Interviewer: This site on pyridoxamine 5'-phosphate oxidase mixes greasy side chains with charged and polar ones, across helices, strands and loops. How can a nanobody satisfy both kinds of chemistry?

The target sequence is: MMRDAEKTIGNLIDKQGVSYIASISEDGFPNIKAMLPPRKRIGIKEFYFTTNTSSMRAAQYRKNPNASIYFCDKRFFRGVMLVGSMEVLEDSENKEMIWREGDTMYYPLGVTDPDYCVLKFVATSGRYYSNFKSETFEIN

The starting nanobody is: DVQLQASGGGSVQAGGSLRLSCVASQNISRFKVLGWYRQVPGSQRERVALITKVITNYAGSVEGRFTISRDNAKNSIYLQMNNLKPEDSAVYYCRAATKTTYWGQGTQVTVSS

Co-folded model of the target and the binder:
């Protein structure tokens, strides 16, 4: 749970080509979906993702913001789960902030594409898994 | 230049199924995003499904009923549409994209109640 662990976790996250996000369905079951990597993070506290406004995941987070995200090192049983809340943001400021050239391959109408929105994840805790061991930590 | 030829549309009663096909003039493995969109007159095209190397995603209105797939050997993209509803009636367009987007010409799907 120290500064070295945050750097290690941040480095692990930066190297993954996919993120996994978890949401709660209307009937209370966890749903998990593979996502593109975060477009921006602030430490291991805040994470910003692009997604489709019309997706089932966006709808679920609007009803229940409780979320977790997971990053996996494909070489071994190494990974990190972060627990927190997910906010669906549709304002131009957040959409412009993480927009990148080439994103029209995902959102054909550009940065103002109505089917483009931002997921902002704010972590409060996490669990790191390595070498058949795990450690829970708090994020303030 | 890339050409996409969509086919497989038609008329079907509610509850029925259709399978759309889209054949590309080039190897589809070169594209980062492949997908299907649909449009009713007077509206913008909306995403139905897309597939990349690592993810698939669906519009919430079709999830569980539609399945996107690809066959690289046949340079083809498919959309299996099950349990069709009248609100699924539209012109369906396949799409292939890198930094440049290519669209198929569309295929009409009509679902009667």
């Amino acid at each position: 749970m120290m500064r070295d662990a945050e750097k290690t976790i941040g480095n692990l996250i930066d190297k993954q080509g996919v993120s996994y996000i978890a949401s709660i369905s209307e009937d209370g079951f966890p749903n998990i979906k593979a996502m593109l990597p975060p477009r921006k993070r602030i430490g291991i506290k805040e994470f910003y993702f692009t997604t489709n406004t019309s997706s089932m995941r966006a709808a679920q987070y609007r009803k229940n913001p409780n979320a977790s995200i997971y990053f996996c090192d494909k070489r071994f049983f190494r990974g990190v789960m972060l627990v927190g809340s997910m906010e669906v943001l549709e304002d131009s400021e957040n959409k412009e902030m993480i927009w990148r050239e080439g994103d029209t391959m995902y959102y054909p109408l550009g940065v103002t594409d109505p089917d483009y929105c931002v997921l902002k994840f704010v972590a409060t805790s996490g669990r790191y898994y390595s070498n058949f061991k795990s450690e829970t930590f708090e994020i303030n | 230049d890339v050409q996409l030829q969509a086919s497989g549309g038609g008329s079907v009663q509610a509850g029925g199924s259709l399978r759309l096909s889209c054949v590309a003039s080039q190897n589809i493995s070169r594209f980062k995003v492949l997908g299907w969109y649909r449009q009713v007159p007077g509206s913008q095209r909306e995403r139905v499904a897309l597939i990349t190397k690592v993810i698939t995603n669906y519009a919430g209105s079709v999830e569980g009923r539609f399945t996107i797939s690809r066959d690289n050997a046949k340079n083809s993209i498919y959309l299996q549409m099950n349990n069709l509803k009248p609100e699924d009636s539209a012109v369906y367009y396949c799409r292939a994209a890198t930094k440049t987007t290519y669209w198929g010409q569309g295929t009409q799907v009509t679902v009667s109640s």

Designer: It has to cover nonpolar surface without burying unpaired charges. Every structure and outcome here comes from computation, with nothing measured in a lab. Numbering is sequential along each chain, with no antibody scheme. The starting nanobody, our first lead, has no reliable predicted placement on the target.

Interviewer: Are I55L and Y58P, both in CDR2, predicted to favour binding or disfavour it?

Designer: To disfavour it. One reshapes a greasy side chain and the other stiffens the backbone, but neither start nor mutant docks convincingly, so contacts offer no explanation.

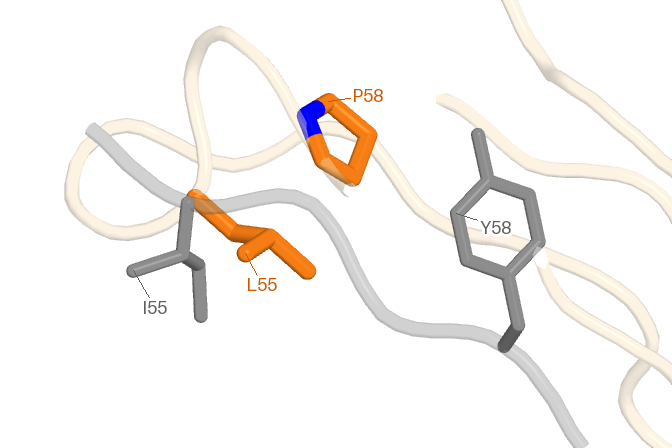
I55L and Y58P, with the old binder laid onto the new pose, old side chains gray, new ones orange, and no target residue (blue in these close-ups) near enough to draw. Here and below, any dashes link polar atoms that lie close in one sampled model; the description keeps to bonds found in a majority of the models.

Interviewer: True or false: Y58R, with T98I in CDR3, is expected to cost some binding.

Designer: True, predicted binding falls. The pair adds positive charge and nonpolar bulk, and the placement remains uncertain.

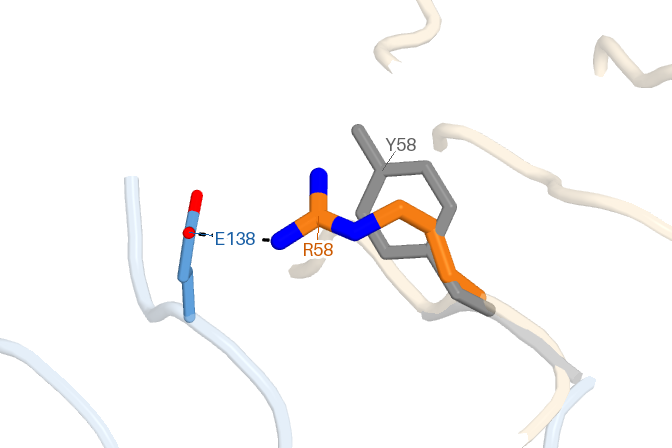
Y58R near target Glu138, with the old binder laid onto the new pose.

Interviewer: How would you describe the impact of V33F in CDR1 with R95N in CDR3?

Designer: Negative, in the prediction. The mutant gains an aromatic ring and loses a charge, again with no dependable pose to interpret.

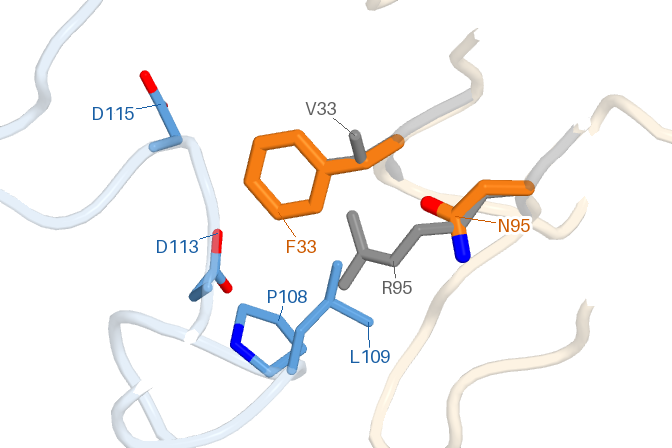
V33F and R95N with target Pro108, Leu109, Asp113 and Asp115, the old binder laid onto the new pose.

Interviewer: Would K53G and N57D, in CDR2, leave binding unaffected?

Designer: No, predicted binding rises sharply, and this becomes the current lead. A defined pose appears, with binder Asp57 forming a salt bridge to target Lys33, while binder Gly53 has no consistent partner. Removing a positive charge and adding a negative one may suit the approach to that lysine, though the replacements' shares cannot be separated.

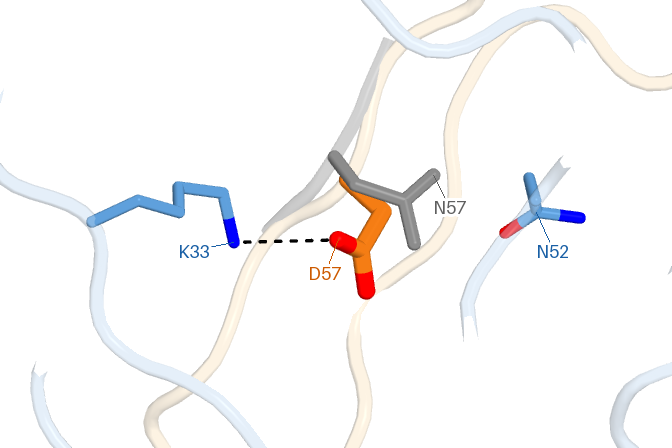
N57D with target Lys33 and Asn52.

Interviewer: Do I55F in CDR2 and A97V in CDR3 give better affinity than the current lead?

Designer: No, far poorer predicted affinity. In the lead, binder Ile55 rests against target Ala34, Met35 and Leu36, and binder Ala97 grazes target Met105. Both replacements add bulk and the pose becomes unreliable, perhaps through crowding at either spot.

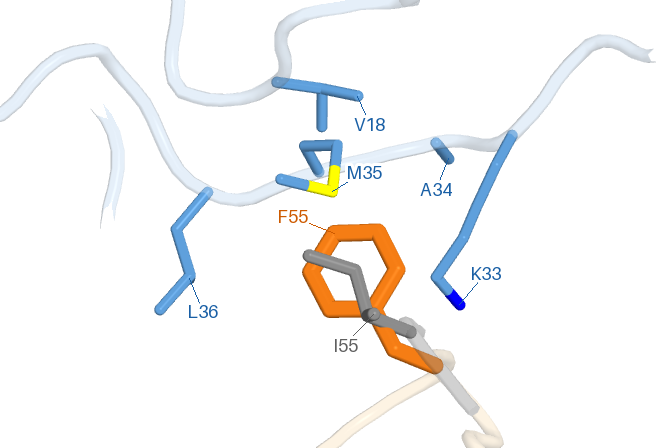
I55F with target Val18, Lys33, Ala34, Met35 and Leu36.

Interviewer: What is the predicted effect of V33I alone?

Designer: Negative. Binder Val33 lies against target Met105 and Tyr106, and isoleucine touches the same pair. The contacts don't explain the loss, though there may be little room for an extra carbon.

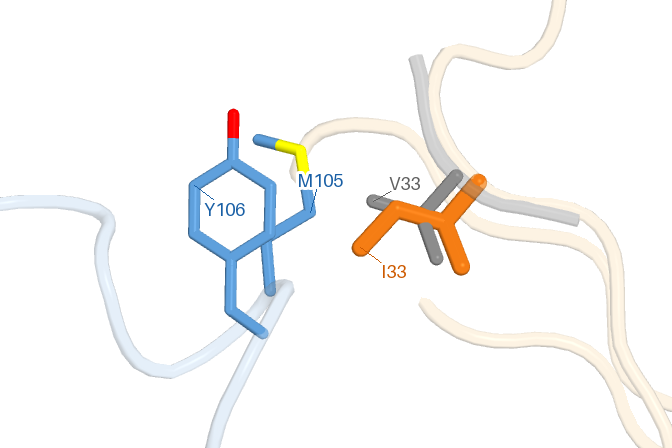
V33I with target Met105 and Tyr106.

Interviewer: Does T52W in CDR2, together with A97V, favour binding?

Designer: It strongly disfavours it in the model. Binder Thr52 sits against target Tyr106 and Ala97 at the edge of target Met105, but the mutant has no trustworthy placement. A97V appears in both mutants that have lost the pose, so we cannot pin this on tryptophan.

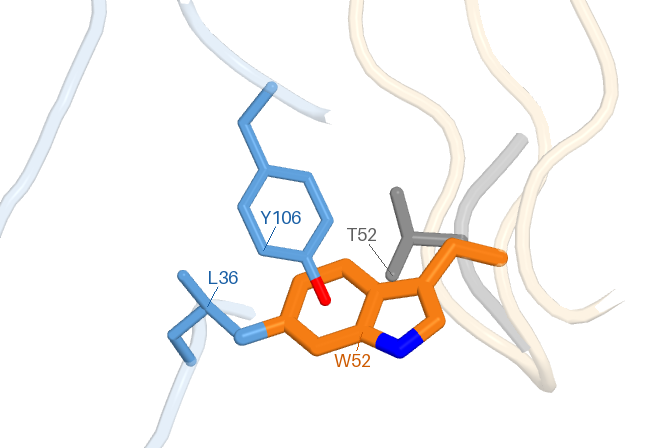
T52W with target Leu36 and Tyr106.

Interviewer: True or false: K32D in CDR1 with T52E would cost binding.

Designer: True, a large predicted loss. Binder Lys32 leans on target Met105 and binder Thr52 on target Tyr106, and the mutant no longer docks reliably. Carboxylates are costly to strip of water, so they may suit this largely nonpolar patch poorly.

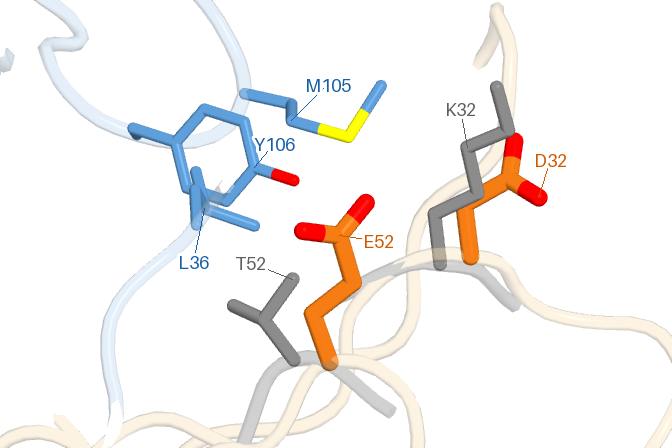
T52E and K32D with target Leu36, Met105 and Tyr106.

Interviewer: What impact would A59L in CDR2 and T98A in CDR3 have?

Designer: A positive one, by prediction, and both carry forward in the current lead. Before and after, binder position 59 only brushes target Ser54, and position 98 brushes target Met105. Those contacts reveal neither why the pair helps nor which replacement matters.

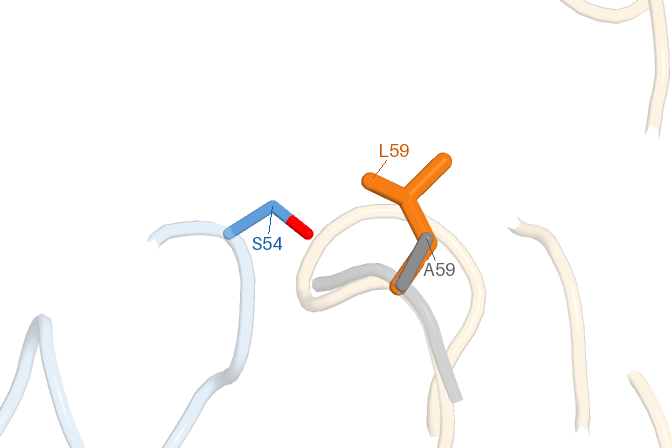
A59L with target Ser54.

Interviewer: Is it true that K32L and R95S would leave binding unaffected?

Designer: No, modelled binding drops steeply and the pose is no longer credible. Binder Lys32 and Arg95 both lie against target Met105, and Arg95 also hydrogen-bonds to the backbone of target Thr104 and Met105. Serine is probably too short to keep those bonds, though the leucine may contribute to the loss.

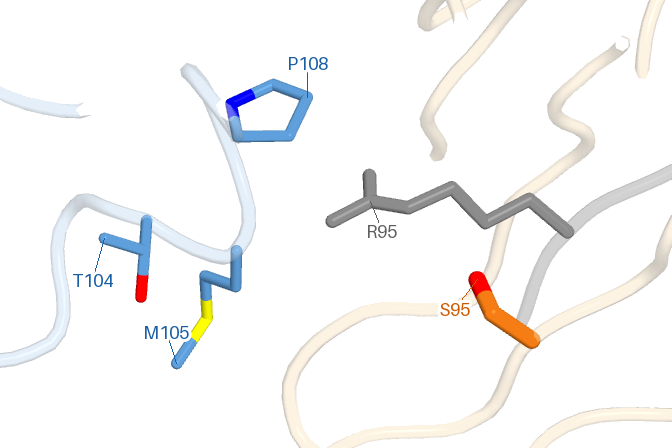
R95S with target Thr104, Met105 and Pro108.

Interviewer: Do T52D and A97R improve on the current lead's affinity?

Designer: No, predicted affinity is much poorer. Binder Asp52 keeps threonine's contact with target Tyr106 and adds a hydrogen bond, while Arg97 lies on target Met105 as alanine does in the lead. But binder framework Arg47 loses its contacts with target Asn52 and Ser54. The added bond may not repay that loss and the partial burial of new charges.

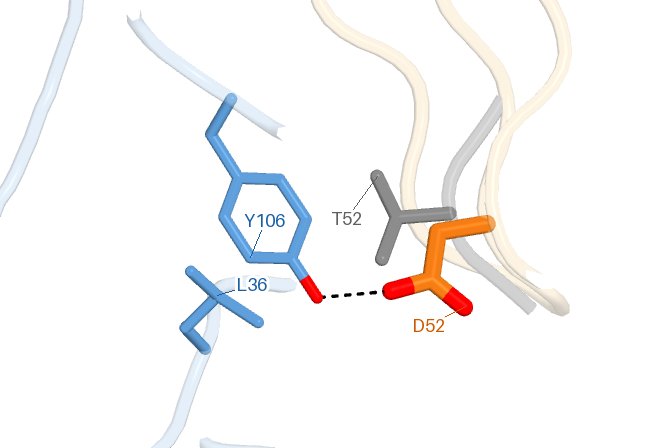
T52D with target Leu36 and Tyr106.

Interviewer: And V33M with T52E?

Designer: Negative, and heavily so in the prediction. Binder Met33 keeps valine's contact with target Met105 but loses Tyr106. Binder Glu52 touches that tyrosine and hydrogen-bonds to it, while binder Arg47 trades hydrogen-bond partners and loses its salt bridge to target Asp115. Again, a new bond to the tyrosine seems insufficient compensation.

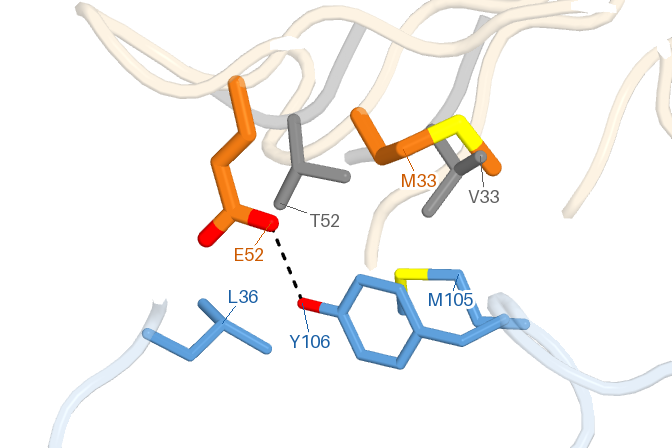
T52E and V33M with target Leu36, Met105 and Tyr106.

Interviewer: Would I55R and Y58S favour binding or disfavour it?

Designer: They greatly disfavour predicted binding, leaving no settled pose. Binder Tyr58 only skims target Ser55, whereas binder Ile55 covers target Ala34, Met35 and Leu36. A charge on that greasy stretch is the likelier problem, although neither replacement is seen alone.

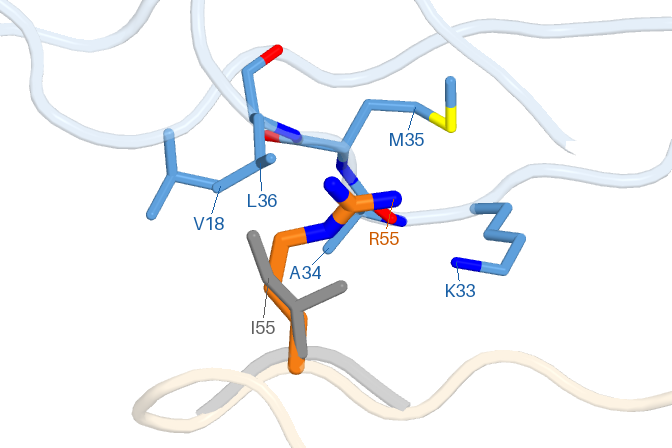
I55R with target Val18, Lys33, Ala34, Met35 and Leu36, the mutant laid onto the earlier design's pose.

Interviewer: True or false: D57K with L59Y would cost binding.

Designer: True, and the computed loss is large, with the placement becoming uncertain. Lysine removes binder Asp57's salt bridge and would put like charge beside target Lys33. Repulsion is plausible, though tyrosine also adds bulk where binder Leu59 just reaches target Ser54.

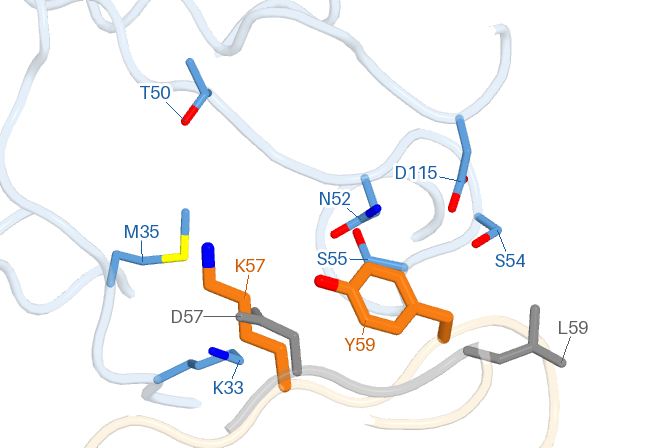
D57K and L59Y with target Lys33, Met35, Asn52, Ser54 and Asp115, the mutant laid onto the earlier design's pose.

Interviewer: How would you describe the impact of T52N with L59F?

Designer: Strongly negative, the model suggests. Binder Asn52 only grazes target Leu36 and Tyr106, while Phe59 goes beyond leucine's light touch on target Ser54 to press on target Asn52 and Tyr106. The pose shifts, parting binder Lys32 from target Met105, Val33 from Tyr106, and Tyr37 from Pro108. Binder Arg47 gains contacts, but apparently too little to compensate.

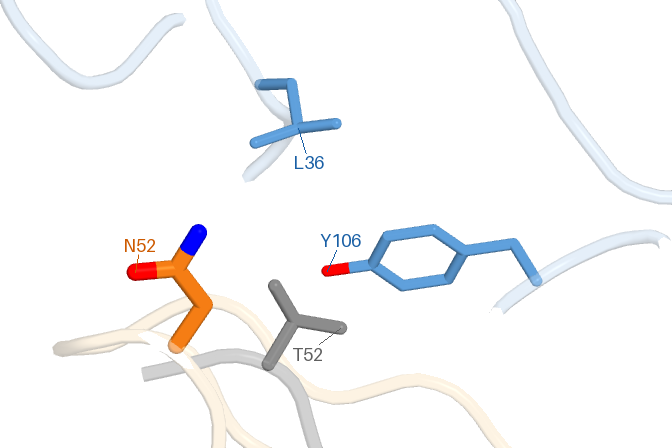
T52N with target Leu36 and Tyr106.

Interviewer: Would L50D and T56V, in CDR2, leave binding unaffected?

Designer: Yes, predicted binding is essentially unchanged, and the lead stays. Binder position 50 gives up only a faint contact with target Tyr106. Binder position 56 hydrogen-bonds to target Lys33 through its backbone, which valine does as well as threonine.

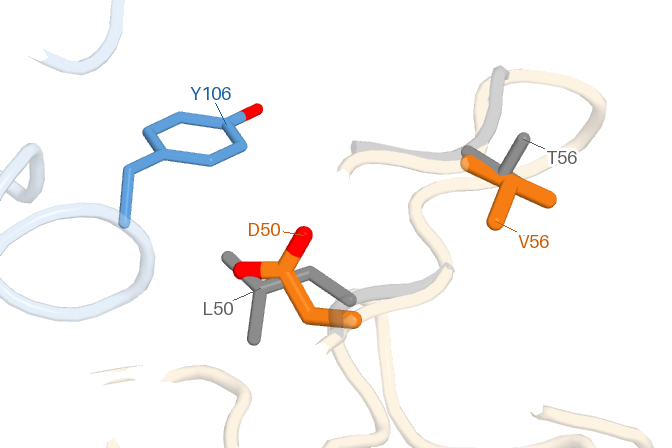
T56V and L50D with target Tyr106.

Interviewer: Does T52Y give better affinity than the current lead?

Designer: Yes, better predicted affinity, so it is kept. Binder Thr52 rests on target Tyr106, whereas tyrosine spans both Tyr106 and Leu36, and binder Arg47 gains a hydrogen bond to target Asn52. This replacement stands alone, so it earns the credit, probably by covering more nonpolar surface without adding charge. The tryptophan mutant also carries A97V, so it does not show that rings are unwelcome here.

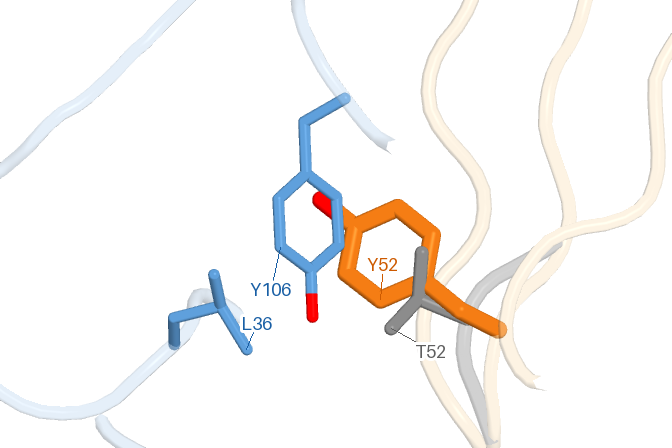
T52Y with target Leu36 and Tyr106.

Interviewer: Which design comes out best overall?

Designer: That one, carrying T52Y, K53G, N57D, A59L and T98A. Its modelled interface is well defined, and its predicted binding is far better than the start's.

Its sequence is: DVQLQASGGGSVQAGGSLRLSCVASQNISRFKVLGWYRQVPGSQRERVALIYGVITDYLGSVEGRFTISRDNAKNSIYLQMNNLKPEDSAVYYCRAAAKTTYWGQGTQVTVSS

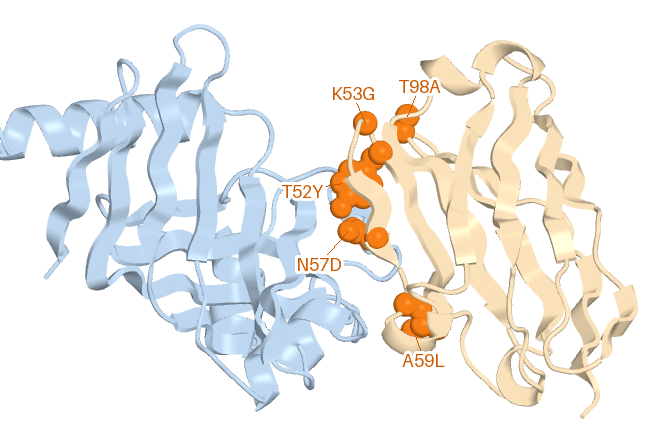
The final complex, with the target pale blue, the binder pale orange and side chains that differ from the start as orange spheres.

Interviewer: What does this target want from a binder?

Designer: The predictions favour close nonpolar packing flanked by matched charges. Binder Tyr52 covers target Leu36 and Tyr106, and binder Ile55 covers target Ala34 to Leu36. Binder Lys32, a compact Val33 and a small Ala97 surround target Met105, while binder Tyr37 meets target Pro108.

Three salt bridges join binder Asp57 to target Lys33, binder Arg47 to target Asp115, and binder Glu63 to target Arg57. Binder Arg95 supplies the reach to bond with the target's backbone, and binder positions 56 and 60 bond through their own backbones. Binder positions 50 and 56 appear tolerant of side-chain change.

The predictions argue against enlarging binder Val33. Less firmly, since the evidence comes from paired replacements, they discourage charges at binder positions 52 and 55, a positive charge at 57, aromatic rings at 59, shortening Arg95 and adding bulk at 97.